Designing a nanobody against hemerythrin

The target is hemerythrin from Gammaproteobacteria: METSHTLAPALGNPEIDSDHANFEQLLHQVLEASNAEFPALFRQLADEVKAHFERENQLMEESQYPAIAEHRGEHRRVLGDFEQFLTRLDRGRINFCRAYAMETLPGWFSLHVTTMDAALVQHLKVYSDIVHEAS

The starting nanobody, numbered sequentially like the target: QVQLAESGGGLVQPGGSLRLSCSASGGTSRILVMGWYRQAPGKQRELVASIIVRYPSRTNYADSVKGRFTISRDNVEKRVYLEMNNLKPEDTAVYYCNAESFGDEYWGQGTQVTVSS

In silico complex, binder last:
């Protein structure tokens, strides 16, 4: 299956780009889901976002990323939003969670990728060069 | 502060029809979802129908009203309607308009719908 990058460009890091394509594909499924399908797909999206953020946080720690506090702060903010929306989903408020996915997630994702993740990927390239030169 | 105003309730015979209207005023730009809930005597408030008031709209209905009730919205204003057809005695309740934004939820005062043979 071809990798999708319709909301944001590939950044040139295979692991990060793969995670971003998976997010875009799952978000597309969430947006097209029937009311019966939506709760499970939205939970899956939340789980994948959490797992992706954990992978990025580890990359930031391992590479001594200078802006790690700001980037992790954004991850915590987004996960906090998902916790609030999952609570509403448990109460049957499907359309509120759907509206969030429609109105907020695409724009947030595009901006986060082209700003914060792009800076991280550039740092990872430099870090990789330094480690290789030192060896 | 968002304020919601319902109208259109009343007494109707079984098989009849009513149209409820709800308008939102105040700081309405952040409202994402509007809908209708109802509460019958001795029962908990339950969802009847909801609609996303952004583009594209999506609707959601309680199973008990599917095929009989239709929620819709004014394309320009924060106003929603509930068309209720083929009304049954079990539809008797106070119907409340609801609006949701990030972090906030708003309720109208309610309008009585009574279906009586």
């Amino acid at each position: 299956m071809e990798t999708s990058h319709t909301l944001a460009p590939a950044l040139g890091n295979p692991e990060i780009d793969s995670d971003h394509a998976n997010f875009e594909q799952l978000l597309h499924q969430v947006l097209e889901a029937s009311n019966a399908e939506f709760p499970a797909l939205f939970r899956q999206l939340a789980d994948e976002v959490k797992a992706h953020f954990e992978r990025e946080n580890q990359l930031m720690e391992e590479s001594q990323y200078p802006a790690i506090a700001e980037h992790r702060g954004e991850h915590r903010r987004v996960l906090g939003d998902f916790e609030q929306f999952l609570t509403r989903l448990d109460r049957g408020r499907i359309n509120f969670c759907r509206a969030y996915a429609m109105e907020t997630l695409p724009g947030w994702f595009s901006l986060h990728v082209t700003t914060m993740d792009a800076a991280l990927v550039q740092h990872l390239k430099v870090y990789s060069d330094i480690v290789h030169e030192a060896s | 502060q968002v304020q919601l105003a319902e109208s259109g309730g009343g007494l109707v015979q079984p098989g009849g029809s009513l149209r409820l209207s709800c308008s939102a005023s105040g700081g309405t730009s952040r409202i994402l979802v509007m809908g209708w809930y109802r509460q019958a005597p001795g029962k908990q408030r339950e969802l009847v129908a909801s609609i996303i008031v952004r583009y594209p709209s999506r609707t959601n209905y309680a199973d008990s009203v599917k095929g009989r009730f239709t929620i819709s919205r004014d394309n320009v204003e924060k106003r929603v309607y509930l068309e209720m057809n083929n009304l049954k005695p079990e539809d008797t309740a106070v119907y409340y308009c609801n609006a949701e934004s990030f972090g906030d939820e708003y309720w109208g005062q309610g309008t009585q719908v009574t279906v009586s043979s």

All structures and outcomes here are computed rather than measured, so real binding may differ.

What does L32I/I51V do to the starting nanobody, our first parent sequence?

Prediction: Binding is greatly reduced. In the parent sequence, Leu32 in CDR1 rests on target Ala99, while Ile51 in CDR2 grazes target Asn95. Both substitutions are conservative, yet the mutant cannot be placed reliably, which these contacts do not explain.

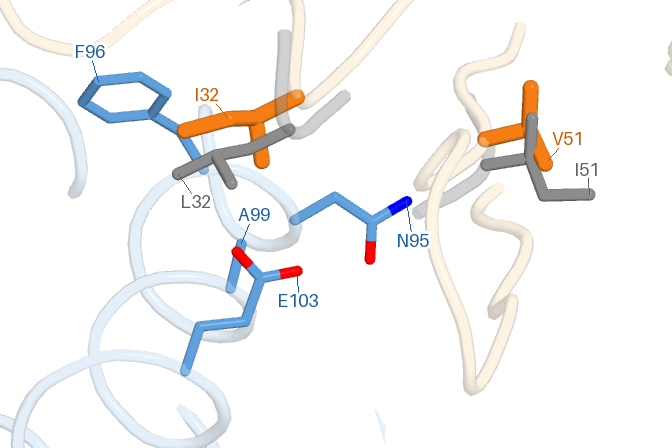
L32I/I51V near target Asn95 and Ala99, with old side chains gray, new ones orange and target residues blue. Each close-up shows one of several predicted models, with close polar atoms joined by dashes; some don't hold up in repeat predictions, and the text doesn't count them.

How does V33Q/R58Y fare?

Prediction: Binding drops sharply, with no dependable pose. Binder Val33 lies against target Asn95 and Phe96, and binder Arg58 hydrogen-bonds to target Ala33 and Asn95. Polar glutamine may suit the aromatic surface poorly, or tyrosine may fit badly.

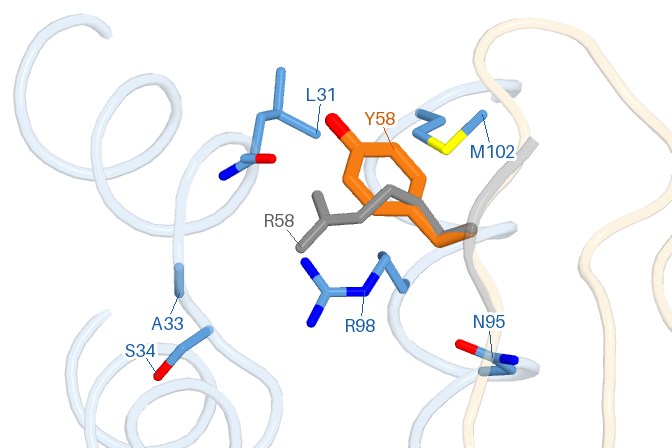
R58Y laid onto the earlier pose, near target Asn95 and Arg98.

What about I52L/G103Y?

Prediction: Binding is improved, and this mutant becomes the parent sequence. Leu52 keeps isoleucine's contacts with target Asn95, Arg98 and Ala99 but leaves Met102. In CDR3, Tyr103 hydrogen-bonds to target Asp81, beyond glycine's reach. Binder Tyr55 also settles against target Met102 and Glu103. Either substitution could be responsible.

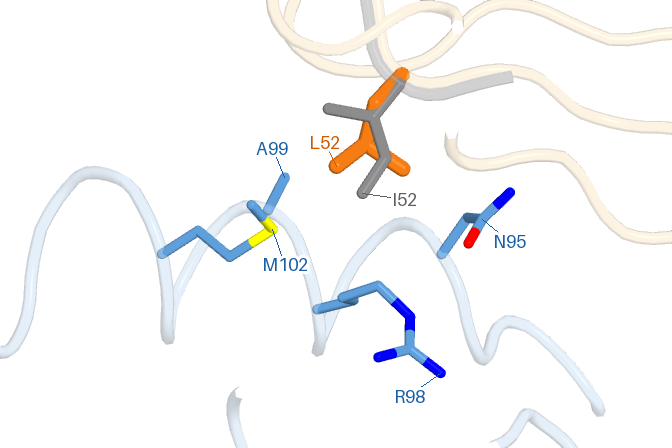
I52L beside target Asn95, Arg98, Ala99 and Met102.

What follows from R54Q/N98K/E100D?

Prediction: Binding is much reduced. Gln54 still touches target Glu103, but shortening binder Glu100 to aspartate removes salt bridges to target Arg88 and Arg93. Binder Lys98 also brings positive charge near that Arg93. These arginines probably need an acidic partner with enough reach.

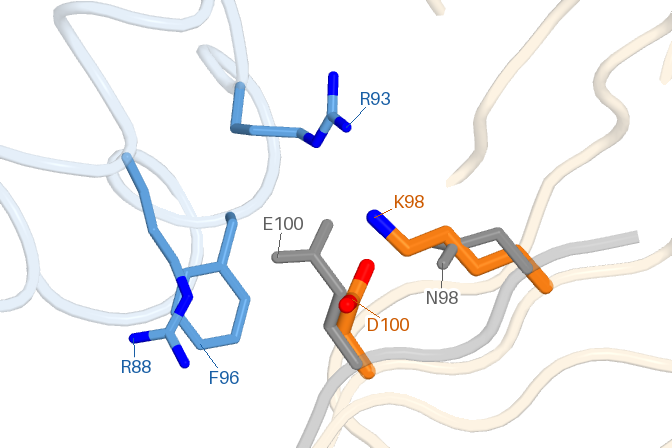
N98K/E100D with target Arg88, Arg93 and Phe96.

How does the CDR2 pair L52T/R58L compare?

Prediction: Binding is reduced. The smaller, more polar Thr52 touches target Asn95 but loses Arg98 and Ala99. Leu58 reaches target Met102, while binder Tyr55 loses its packing. The lost packing may outweigh the gain.

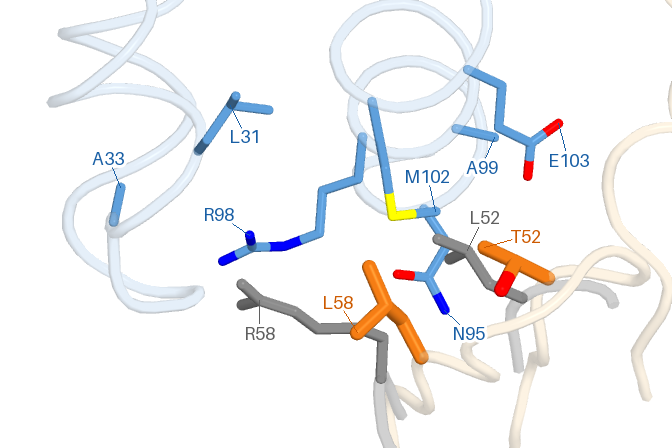
L52T/R58L among target Asn95, Arg98, Ala99 and Met102.

And L52P/R58I/S101T?

Prediction: Binding falls steeply, and the nanobody's placement is uncertain. Proline replaces a leucine that touches the target helix, and may distort CDR2. Binder Arg58, against target Arg98, and binder Ser101, whose backbone bonds to target Arg88, change too, so the cause is unresolved.

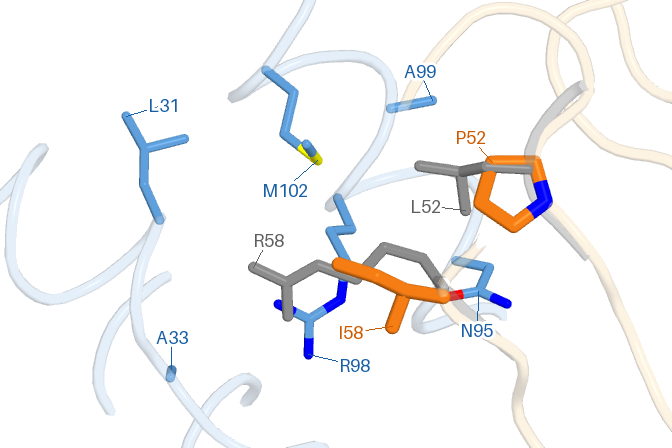
L52P/R58I laid onto the earlier pose, near target Arg98 and Ala99.

What happens with the charged pair L52D/Y55R?

Prediction: A large reduction in binding follows, with no reliable pose. Binder Leu52 and Tyr55 cover target Ala99 and Met102, respectively. Burying charges against this nonpolar patch is probably costly.

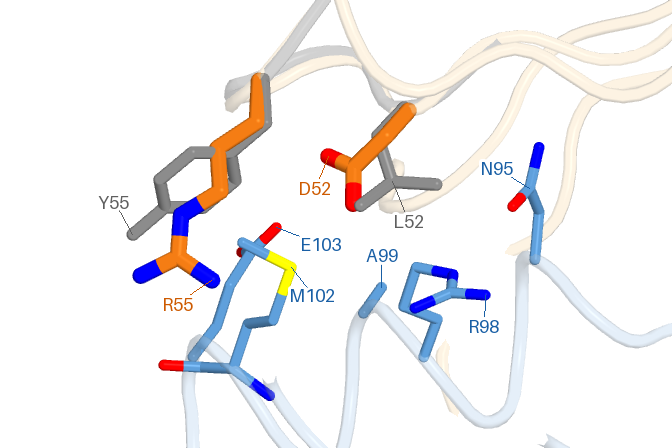
L52D/Y55R laid onto the earlier pose, near target Ala99, Met102 and Glu103.

Where does S50R/F102L lead?

Prediction: Binding is strongly reduced, and no convincing complex emerges. Binder Ser50 hydrogen-bonds to target Asn95, while binder Phe102 nestles against target Phe85, Tyr100 and Thr104. Arginine may crowd the first site, and leucine may underfill the second.

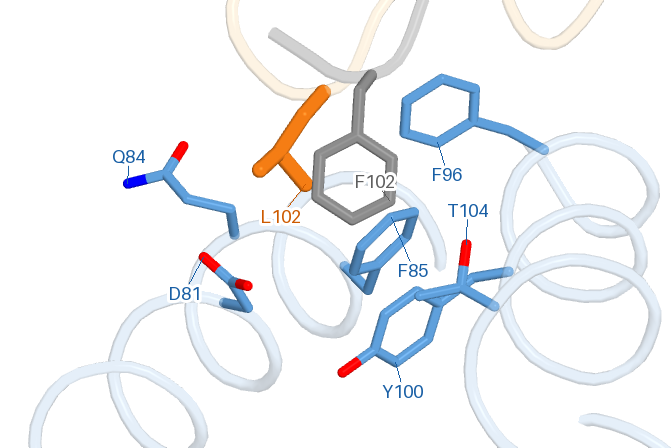
F102L near target Phe85, Tyr100 and Thr104.

What should we expect of V33I/L52P/Y55F?

Prediction: Binding is greatly reduced, leaving the pose in doubt. The mutant adds bulk beside target Phe96, removes a hydroxyl from the ring touching target Glu103, and again replaces binder Leu52 with proline. Proline is a plausible cause, but is not tested alone.

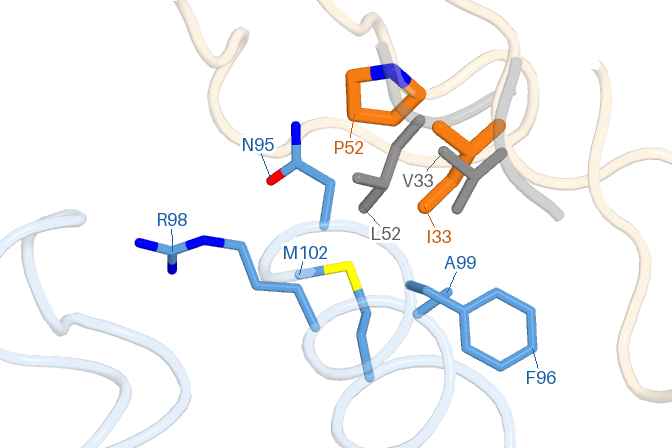
V33I/L52P with target Asn95, Phe96 and Ala99.

How about I51T/Y103N/E105R?

Prediction: This mutant shows reduced binding. Thr51 stays peripheral, but Asn103 loses tyrosine's hydrogen bond to target Asp81. At binder position 105, a salt bridge to target Arg93 gives way to neighbouring positive charges, which probably repel.

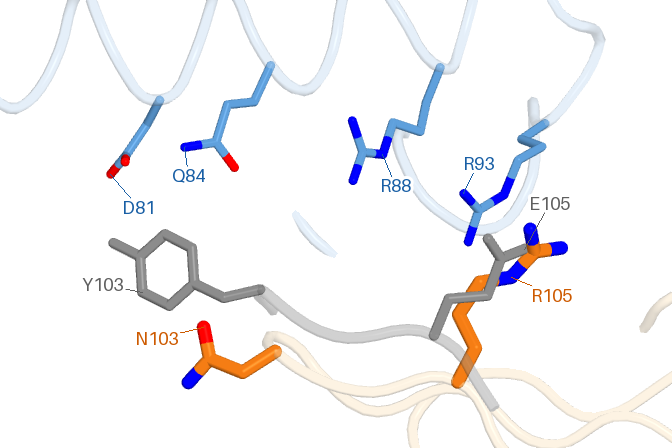
Y103N/E105R with target Asp81, Arg88 and Arg93.

What comes of S50E/I51Y?

Prediction: Binding is reduced substantially. Glu50 gains a salt bridge to target Arg93 and hydrogen-bonds to the target backbone at Ile94 and Asn95, while Tyr51 hardly reaches the target. These contacts do not explain the loss, though the larger side chains may introduce strain.

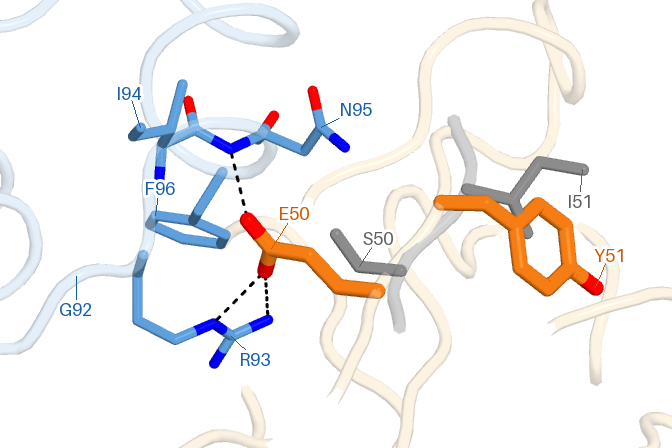
S50E/I51Y beside target Arg93, Ile94 and Asn95.

What is the effect of L52I/Y103D?

Prediction: Binding is far weaker. Ile52 regains target Met102, but binder Tyr55 loses its packing. Binder Asp103 makes no lasting contact, perhaps because it is short and shares the charge of target Asp81, tyrosine's former partner.

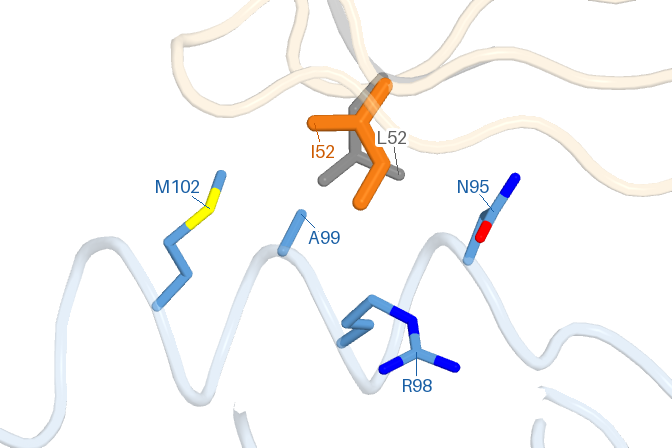
L52I near target Asn95, Ala99 and Met102.

Where does R54K/S101A leave us?

Prediction: Binding improves, and both substitutions enter the parent sequence. Lys54 leans on target Glu103 as arginine does, and Ala101 keeps the backbone hydrogen bond to target Arg88, which needs no serine hydroxyl. The unchanged contacts leave the gain unexplained.

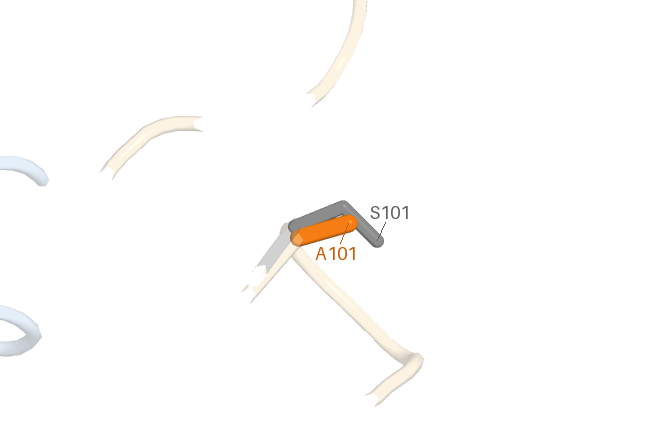
S101A, with no target residue close enough to draw.

What do we get from L32Y/I51S/R58I?

Prediction: Binding is improved, making this the parent sequence. Tyr32 spans target Phe96 and Ala99, where leucine now reaches only Phe96, and Ser51 remains marginal. Ile58 rests on target Met102 and removes a positive charge beside target Arg98. Binder Arg30 gains a salt bridge to target Glu103. Broader packing and less repulsion may both contribute, though no substitution is isolated.

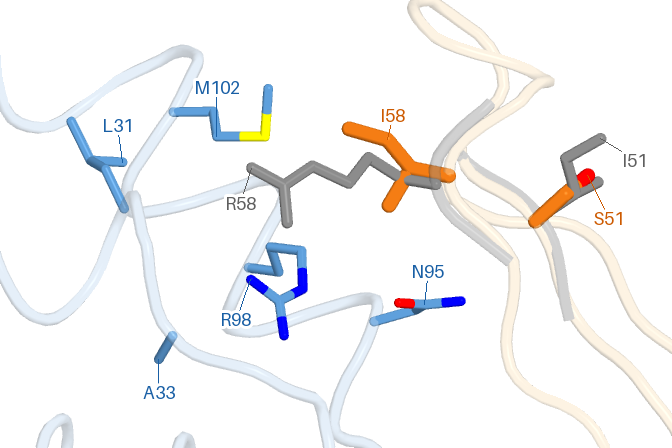
I51S/R58I with target Asn95, Arg98 and Met102.

How does F102W/D104E turn out?

Prediction: Binding is essentially unchanged, so the parent sequence stays. Trp102 keeps phenylalanine's contacts and adds target Asp81 and Gln84, but binder Tyr103 loses its hold on that Asp81, possibly cancelling the gain. Glu104, like aspartate, only brushes target Arg88.

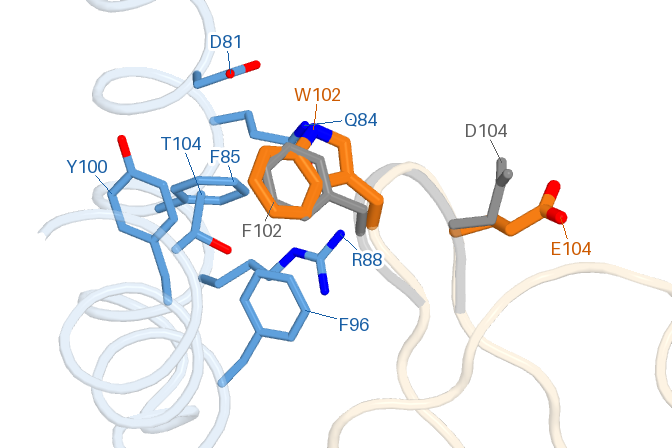
F102W/D104E near target Asp81, Gln84, Phe85 and Arg88.

The best design carries L32Y/I51S/I52L/R54K/R58I/S101A/G103Y, with a confidently modelled interface and predicted binding greatly improved over the start: QVQLAESGGGLVQPGGSLRLSCSASGGTSRIYVMGWYRQAPGKQRELVASSLVKYPSITNYADSVKGRFTISRDNVEKRVYLEMNNLKPEDTAVYYCNAEAFYDEYWGQGTQVTVSS

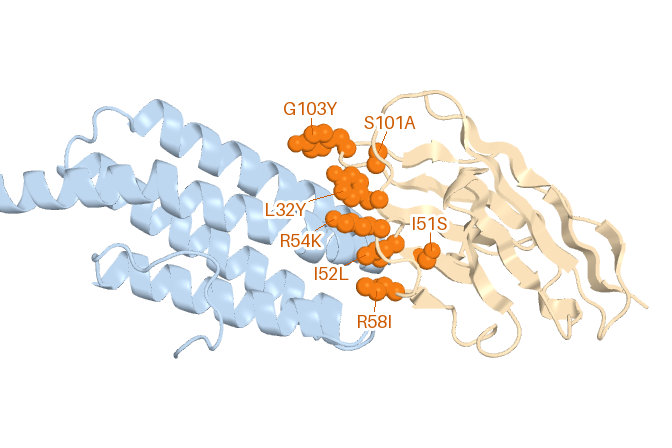
The final complex, with target pale blue, binder pale orange and substituted side chains as orange spheres.

What, then, does this target want? The predictions favor nonpolar and aromatic side chains over its helical patch of Phe96, Ala99 and Met102, supplied by binder Tyr32, Val33, Leu52, Tyr55 and Ile58. They favor glutamates at binder positions 100 and 105 facing the target's Arg88 and Arg93 pair, and a small polar binder Ser50 at target Asn95. In CDR3, they favor an aromatic ring at 102 against target Phe85 and Tyr100, and tyrosine at 103 reaching target Asp81.

Because every mutant combines substitutions, the warnings are inferences. The predictions favor avoiding proline or polar residues at binder position 52, long charged side chains at 50, short polar ones at 103, and positive charge near target Arg93.